# Fitting a minibinder to a mycobacterial isomerase domain

The binder covers a surface of helices and loops where aromatic, charged and small residues mix. This surface belongs to a mycothiol-dependent maleylpyruvate isomerase metal-binding domain-containing protein from Mycobacteriales. All structures and effects here are computed, and none is confirmed by experiment.

Target: MTVTDADLRLLSRATDGFGAVLARTDLTGDDASRCAGWTFRDVANHVLGGAIRYEHYFAGGDPAEVAWSRTHDHAGDDAAAAHRRLSAALDARIVGHRDSAITLHHPLADIDVPTLLVLRVQELVLHGWDIASVAAPAVAIDPELGAFLLERGAPVRALLRDHGALGPASDAGTSDAGDSLTARVLAAWGRGL

Starting binder, 63 residues: MDEDREEMKKILKEMAMEQLEEIEESSDDDDSDSEAETIRRFLEKIEKADDEELKYFLWWFLN

Structure prediction before any mutation:
Amino acid sequence: MTVTDADLRLLSRATDGFGAVLARTDLTGDDASRCAGWTFRDVANHVLGGAIRYEHYFAGGDPAEVAWSRTHDHAGDDAAAAHRRLSAALDARIVGHRDSAITLHHPLADIDVPTLLVLRVQELVLHGWDIASVAAPAVAIDPELGAFLLERGAPVRALLRDHGALGPASDAGTSDAGDSLTARVLAAWGRGL
Amino acid sequence: MDEDREEMKKILKEMAMEQLEEIEESSDDDDSDSEAETIRRFLEKIEKADDEELKYFLWWFLN
């Protein structure tokens, strides 16, 4: 299984997209995101810490060794800069292992490198929407990233459903003629309630 | 239904308590206090959380 040049281009686009959201968002308050119970800053720190966790998995590390990354304030004074630095470190690992058969011990399952890339892209795109859509409810998900998440994301959604983090797959998740690609992506990934 | 919600709360509390113990076991600096406070805040929220909030707390621990 191999990470393609197209996959890496999409990862880079998703990374830049989330960075742009951070750069234009005031993270200092208690503004609620679309993730129930999470502020904008909580979402930012979750994505930033995710880069640390995902990089750690390439070293064969125990997930418990990076549990601190879930609670640390990674955003600091310049969340976009932190995002660029942490994402660059993770992306270097993905590039270096693009043809590797390494098994990564993720909390959801033992996964391969292409699956870790899908996990990272969905975190970047969906959490970018979880912040940006508060001020701009009609904001769209990039069509190519949306299509990628619908098709390549299906196995990841199955893992999340098995762990209870997504509801059962059903017609209710499609947003009823959820006609736009954005609406279909959001419904598939649990943001249509 | 209420049983499923309470079971999810129990699971999330266990996950949160494991992280808190690890933070406190290794803690002898100021950064660990802030991290522990974040977990204690989540423990308080889990008890009163609705189904949507519980889903995103689980998302937080799994991703």
């Amino acid at each position: 299984m191999t990470v393609t040049d197209a996959d890496l281009r999409l990862l880079s686009r998703a990374t830049d997209g989330f960075g742009a959201v951070l750069a234009r968002t005031d993270l200092t308050g208690d503004d609620a995101s679309r993730c129930a119970g999470w502020t904008f800053r909580d979402v930012a720190n979750h994505v930033l810490g995710g880069a640390i966790r995902y990089e750690h998995y390439f070293a064969g590390g125990d997930p418990a060794e990076v549990a601190w990354s879930r609670t640390h304030d990674h955003a600091g004074d310049d969340a976009a800069a932190a995002h660029r630095r942490l994402s660059a470190a993770l992306d270097a690992r993905i590039v270096g292992h693009r043809d590797s058969a390494i098994t990564l011990h993720h909390p959801l399952a033992d996964i391969d490198v292409p699956t870790l890339l899908v996990l990272r892209v969905q975190e970047l795109v969906l959490h970018g929407w979880d912040i940006a859509s508060v001020a701009a409810p009609a904001v769209a998900i990039d069509p190519e990233l949306g299509a990628f998440l619908l098709e390549r994301g299906a196995p990841v959604r199955a893992l999340l459903r098995d762990h209870g983090a997504l509801g059962p797959a059903s017609d209710a998740g499609t947003s009823d003629a959820g006609d736009s690609l954005t609406a279909r992506v959001l419904a598939a990934w649990g943001r249509g309630l | 239904m209420d049983e499923d919600r309470e079971e999810m709360k129990k699971i999330l509390k266990e996950m949160a308590m494991e992280q808190l113990e690890e933070i406190e076991e290794s803690s002898d600096d100021d950064d660990s206090d802030s991290e522990a406070e974040t977990i204690r805040r989540f423990l308080e929220k889990i008890e009163k959380a609705d189904d949507e909030e519980l889903k995103y707390f689980l998302w937080w621990f799994l991703n």

Each variant changes the binder and is compared with the parent sequence, the best design so far.

## Around the three helices

Problem. Binder Thr38 rests on target Thr71; Lys55 touches target Ala165 and hydrogen-bonds to the Gly190 backbone. Is changing threonine 38 to valine and lysine 55 to arginine harmful or helpful?

Solution. Helpful, as predicted, and both changes enter the parent sequence. Val38 keeps its contact, while Arg55 trades the hydrogen bond for packing along target Ala165, Leu166 and Gly167. Broader packing may help, but neither change is tested alone.

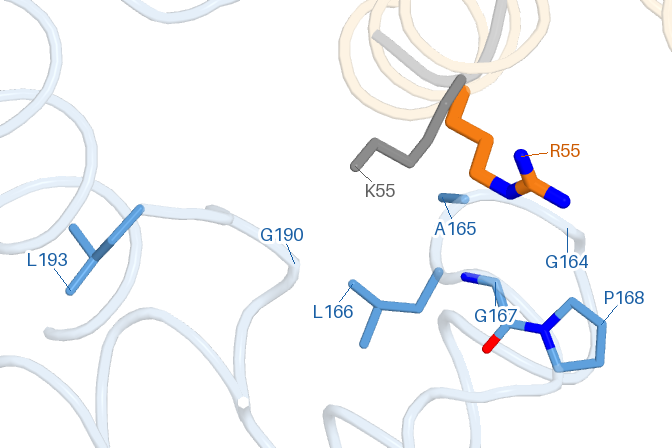
Lysine 55 to arginine near target Ala165 to Gly167, with the old side chain gray, the new orange and the target blue. These views use one predicted model apiece and draw its polar contacts as dashes; the description keeps to bonds found in a majority of the models.

Problem. In helix 1, Gln19 hydrogen-bonds to the target's Ala67 backbone, and Glu22 has no lasting partner. Classify glutamine 19 to glutamate with glutamate 22 to aspartate: enhancing, neutral or detrimental?

Solution. Neutral in the model, so the parent stays. Glu19 forms a salt bridge with target Arg70, and Asp22 meets Ala64 and Ala67. Lost backbone hydrogen bonds may offset these gains.

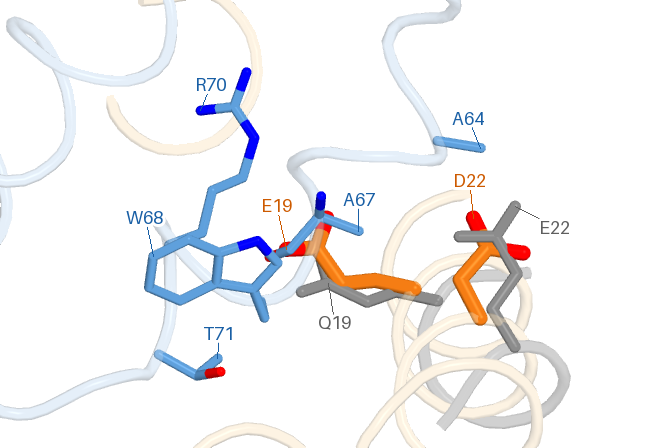
Glutamine 19 to glutamate and glutamate 22 to aspartate near target Ala64, Ala67 and Arg70.

Problem. Glu53, in helix 3, lies against target Ala36. True or false: glutamate 53 to glycine boosts predicted affinity.

Solution. True, and Gly53 joins the parent. It only grazes Ala36, but binder Lys45 and Phe57 now pack against target Gly37, and Phe42 against target Asp42. Removing the side chain may let this loop settle differently.

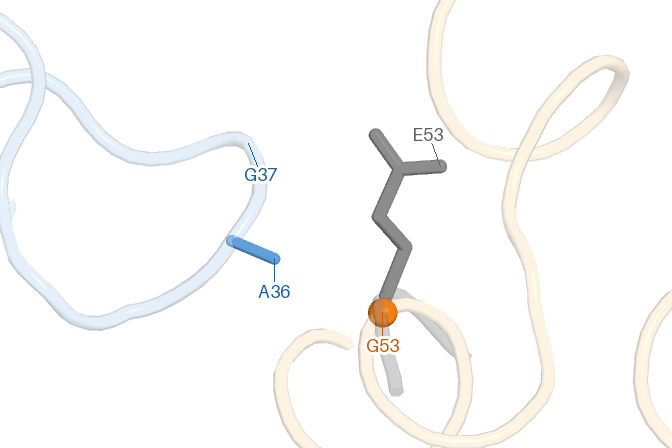
Glutamate 53 to glycine beside target Ala36 and Gly37.

## Helix 2 and its neighbours

Problem. Binder Asp31 just brushes target His72. If I change aspartate 31 to glutamate, does predicted binding go down?

Solution. No, it holds steady, and the parent stays. The longer side chain hydrogen-bonds to His72, a peripheral contact that apparently adds little.

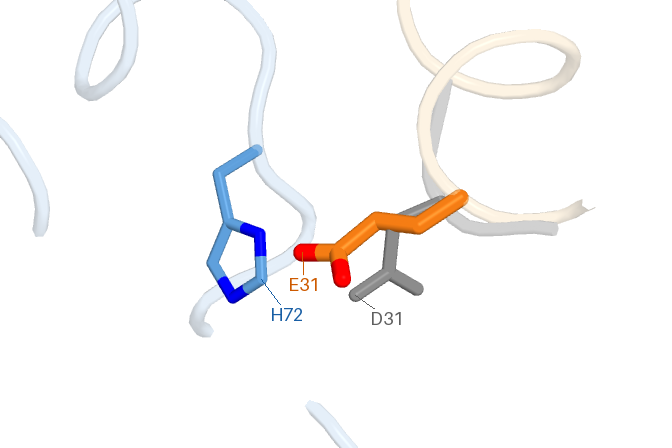
Aspartate 31 to glutamate beside target His72.

Problem. Binder Arg41 forms a salt bridge with target Asp42, and the Phe61 backbone hydrogen-bonds to target Arg70. Is arginine 41 to glutamine with phenylalanine 61 to tyrosine harmful or helpful?

Solution. Very harmful in the prediction, so both are dropped. Tyr61 adds packing on Arg70, but Gln41 finds no stable partner, and binder Glu35 loses hold of target His72. Either loss could matter.

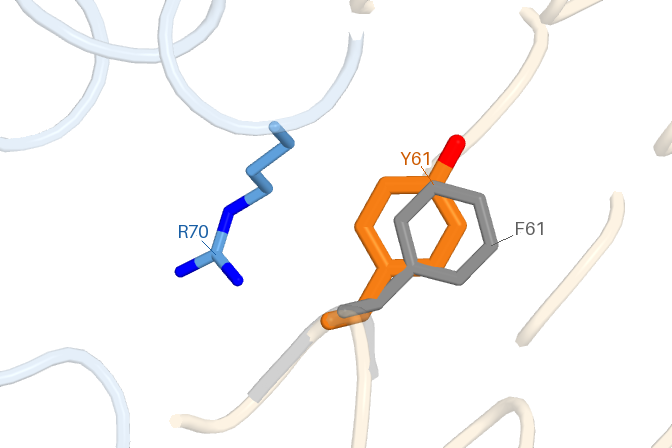
Phenylalanine 61 to tyrosine beside target Arg70.

Problem. Binder Glu35 and Ile39 both touch target Thr71, and Glu35 hydrogen-bonds to His72. How would you classify glutamate 35 to glutamine with isoleucine 39 to aspartate?

Solution. Strongly detrimental to modelled affinity; the parent stays. Gln35 bonds to Thr71 instead of His72, and Asp39 loses contact. Placing a charge where a hydrophobic side chain packed is plausibly costly, though the changes are not separated.

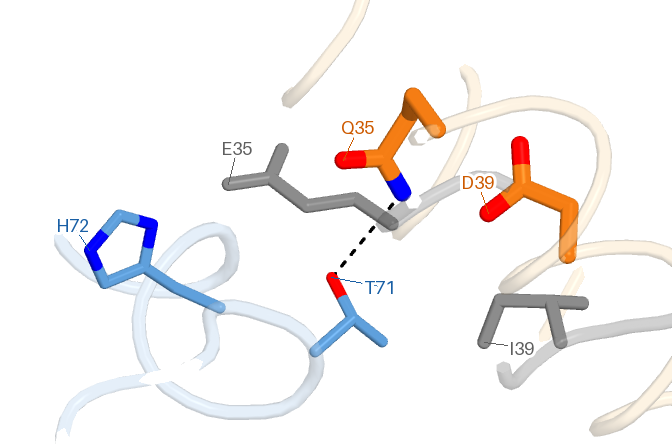
Glutamate 35 to glutamine and isoleucine 39 to aspartate near target Thr71 and His72.

Problem. Binder Arg41 pairs with target Asp42, and Lys45 hydrogen-bonds to the target's Gly37 backbone. True or false: arginine 41 to histidine with lysine 45 to glutamine boosts affinity.

Solution. False; predicted affinity goes down, and neither is kept. Both replacements lose steady contact, suggesting that long, positive side chains suit this acidic spot and the nearby backbone.

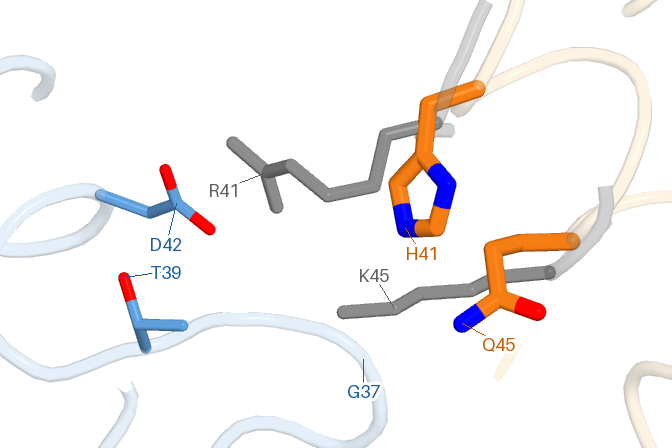
Arginine 41 to histidine and lysine 45 to glutamine near target Gly37 and Asp42.

## The tail and the faces of helices 2 and 3

Problem. The binder's terminal Asn63 touches target Glu123 and bonds through its backbone to target Arg53. If I change asparagine 63 to glutamate, does binding drop?

Solution. No, the prediction holds steady, as does the parent. A new hydrogen bond to target Tyr54 may balance repulsion from Glu123.

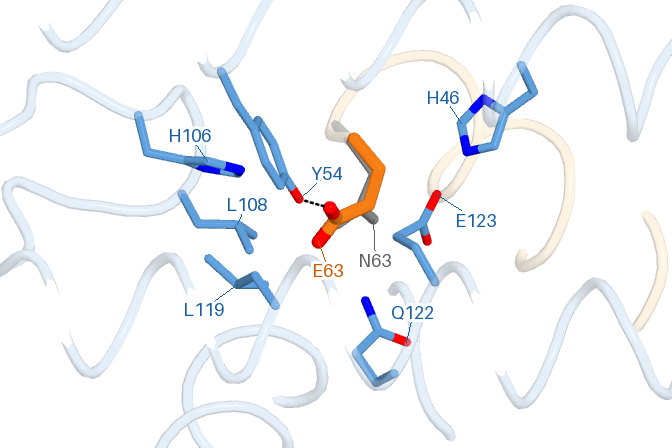
Asparagine 63 to glutamate near target Tyr54 and Glu123.

Problem. Binder Tyr56 packs against target Cys35, Trp38 and Arg191, hydrogen-bonding to the arginine. Is tyrosine 56 to asparagine harmful or helpful?

Solution. Neither; it is computed as roughly neutral and is not kept. Asn56 retains Cys35 and Trp38 and bonds to the target's Ala36 backbone, perhaps compensating for losing Arg191.

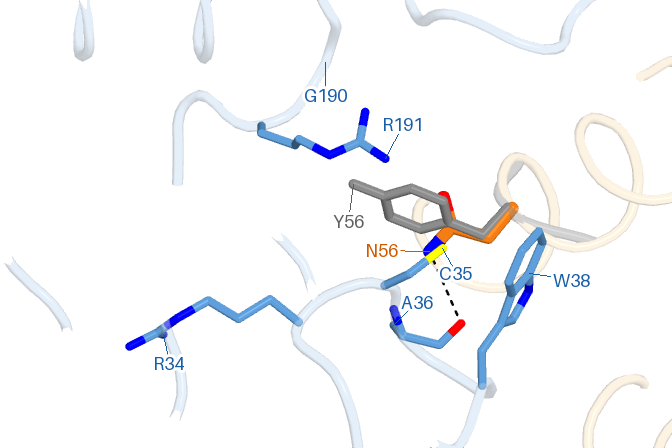
Tyrosine 56 to asparagine near target Cys35, Ala36, Trp38 and Arg191.

Problem. Binder Glu35 spans target Thr71 and His72. Is glutamate 35 to threonine enhancing, neutral or detrimental?

Solution. Sharply detrimental in the model, and discarded. Thr35 touches only Thr71 and seems too short to hydrogen-bond to His72.

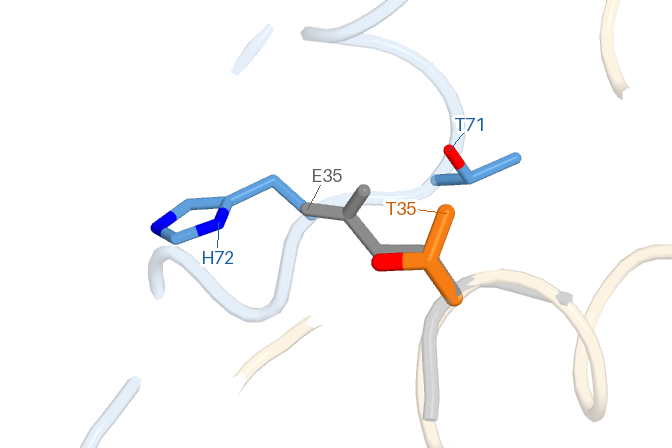
Glutamate 35 to threonine beside target Thr71 and His72.

Problem. Binder Glu35 holds target His72, and Arg41 holds target Asp42. True or false: glutamate 35 to threonine with arginine 41 to tyrosine boosts affinity.

Solution. False; predicted affinity falls steeply, and the parent stays. The model cannot place this variant reliably, so its contacts are unknown. Thr35 is already costly alone, leaving the tyrosine's share unclear.

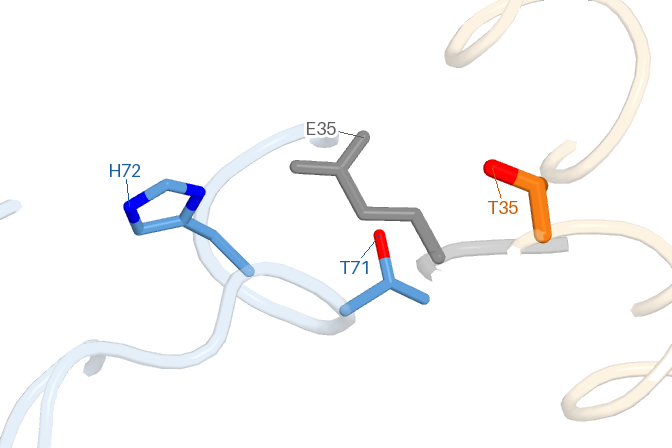
Glutamate 35 to threonine near target Thr71 and His72, with the variant overlaid on the earlier design's pose.

Problem. Binder Tyr56 bonds to target Arg191, while Trp60 sits among target Trp38, His46, Arg70 and Thr71. If I change tyrosine 56 to phenylalanine and tryptophan 60 to threonine, does binding go down?

Solution. Yes, it drops heavily in the prediction, and both are discarded. Phe56 exchanges Arg191 for target His127, and Thr60 stops packing on Arg70 and Thr71. Since position 56 tolerates asparagine, losing the large indole ring is the likelier cause.

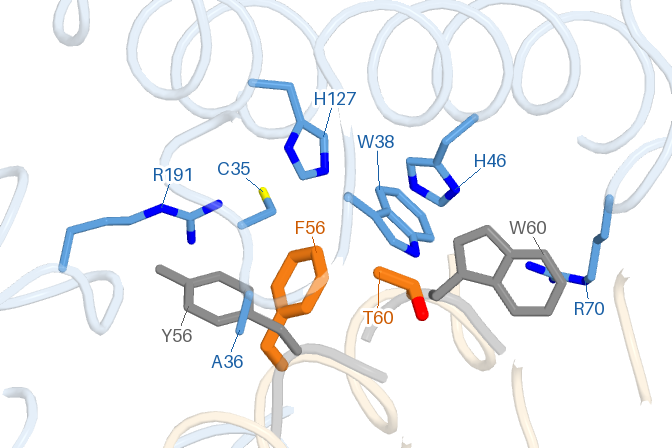
Tyrosine 56 to phenylalanine and tryptophan 60 to threonine near target Trp38, His46, Arg70 and Arg191.

Problem. Binder Asn63 contacts target Arg53 and Glu123. Is asparagine 63 to valine harmful or helpful?

Solution. Helpful in the model, and Val63 enters the parent. It still packs on Glu123 but loses the backbone bond to Arg53. The contacts do not explain the gain.

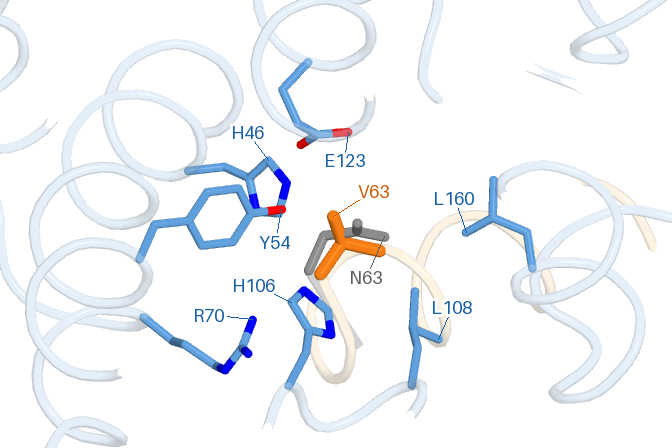
Asparagine 63 to valine near target Tyr54, Leu108 and Glu123.

## Helix 3 and the target loops

Problem. Binder Gly53 grazes target Ala36, and Trp60 packs against target Trp38, Arg70 and Thr71. Classify glycine 53 to valine with tryptophan 60 to arginine.

Solution. Strongly detrimental to predicted affinity; the parent stays. Val53 packs on Ala36. Arg60 gives up packing on Arg70 and Thr71 and pairs with target Asp42, which binder Arg41 and Phe42 lose. This exchange may be the cost.

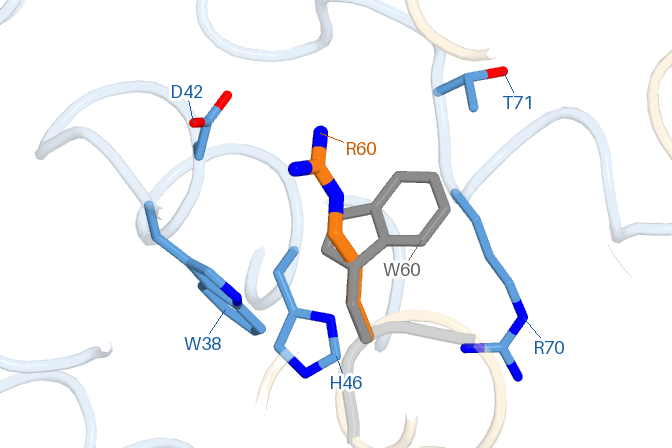
Tryptophan 60 to arginine near target Trp38, Asp42, Arg70 and Thr71.

Problem. With binder Trp60 in that same aromatic and polar site, true or false: tryptophan 60 to arginine alone boosts affinity.

Solution. False; computed affinity again falls far, and the change is dropped. Arg60 takes over target Asp42 as before, so the damage does not require Val53. A salt bridge apparently cannot replace the ring's broad packing.

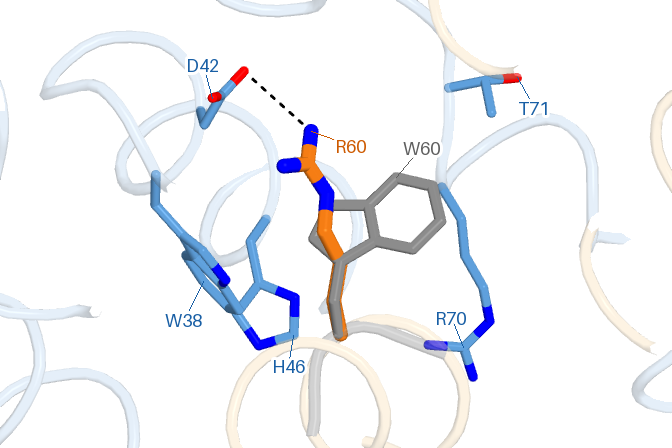
Tryptophan 60 to arginine alone, near target Trp38, Asp42, Arg70 and Thr71.

Problem. Binder Leu58 rests on target Gly164 and Ala165. If I change leucine 58 to isoleucine, does binding go down?

Solution. No, it holds steady in the model, and the parent stays. Ile58 makes the same contacts, so either hydrophobic shape seems to fit.

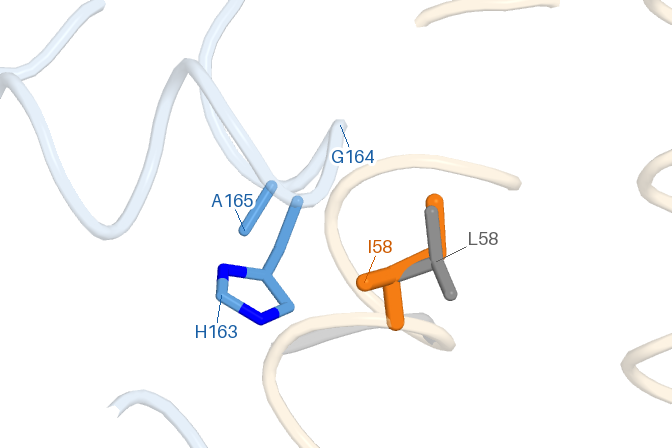
Leucine 58 to isoleucine beside target Gly164 and Ala165.

Problem. Binder Glu35 packs on target Thr71 and hydrogen-bonds to His72. Is glutamate 35 to valine harmful or helpful?

Solution. Very harmful, as predicted, and discarded. Val35 scarcely reaches either residue. Glutamine, threonine and valine all lose the His72 bond, suggesting that both length and a carboxylate matter.

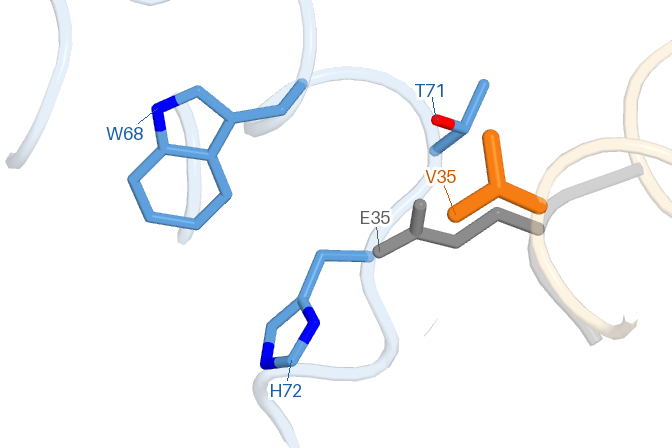
Glutamate 35 to valine near target Thr71 and His72.

## What the target surface favors

The best design carries Val38, Gly53, Arg55 and Val63. It is predicted to bind far better than the start, with a confidently modelled interface.

Final binder: MDEDREEMKKILKEMAMEQLEEIEESSDDDDSDSEAEVIRRFLEKIEKADDEGLRYFLWWFLV

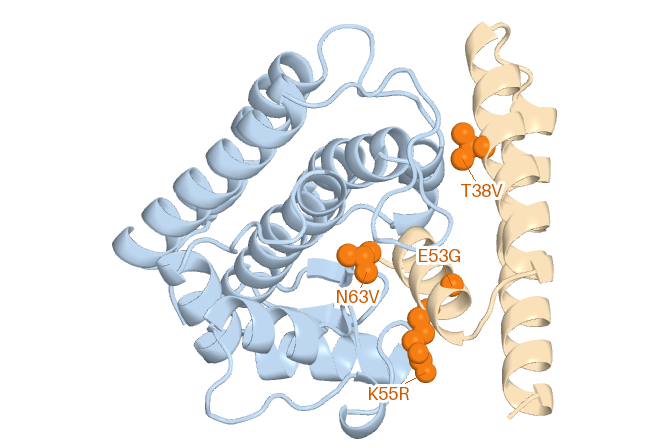
The final complex, with the target pale blue, the binder pale orange and side chains that differ from the start as orange spheres.

The predictions most clearly favor binder Glu35 reaching target His72 and binder Trp60 spanning target Trp38, Arg70 and Thr71. They disfavor short side chains at 35 and arginine at 60, and probably a small residue at 60 too.

Evidence from paired changes supports positive side chains at binder positions 41 and 45, hydrophobic ones at 38 and 39, and arginine at 55. Single changes favor glycine over glutamate at 53 and valine at 63, while 31, 56 and 58 tolerate the replacements tried. Binder Trp59 and Leu62 also contact the target but remain untested. Above all, the predictions argue against adding a polar contact at the expense of Glu35's hydrogen bond or Trp60's packing.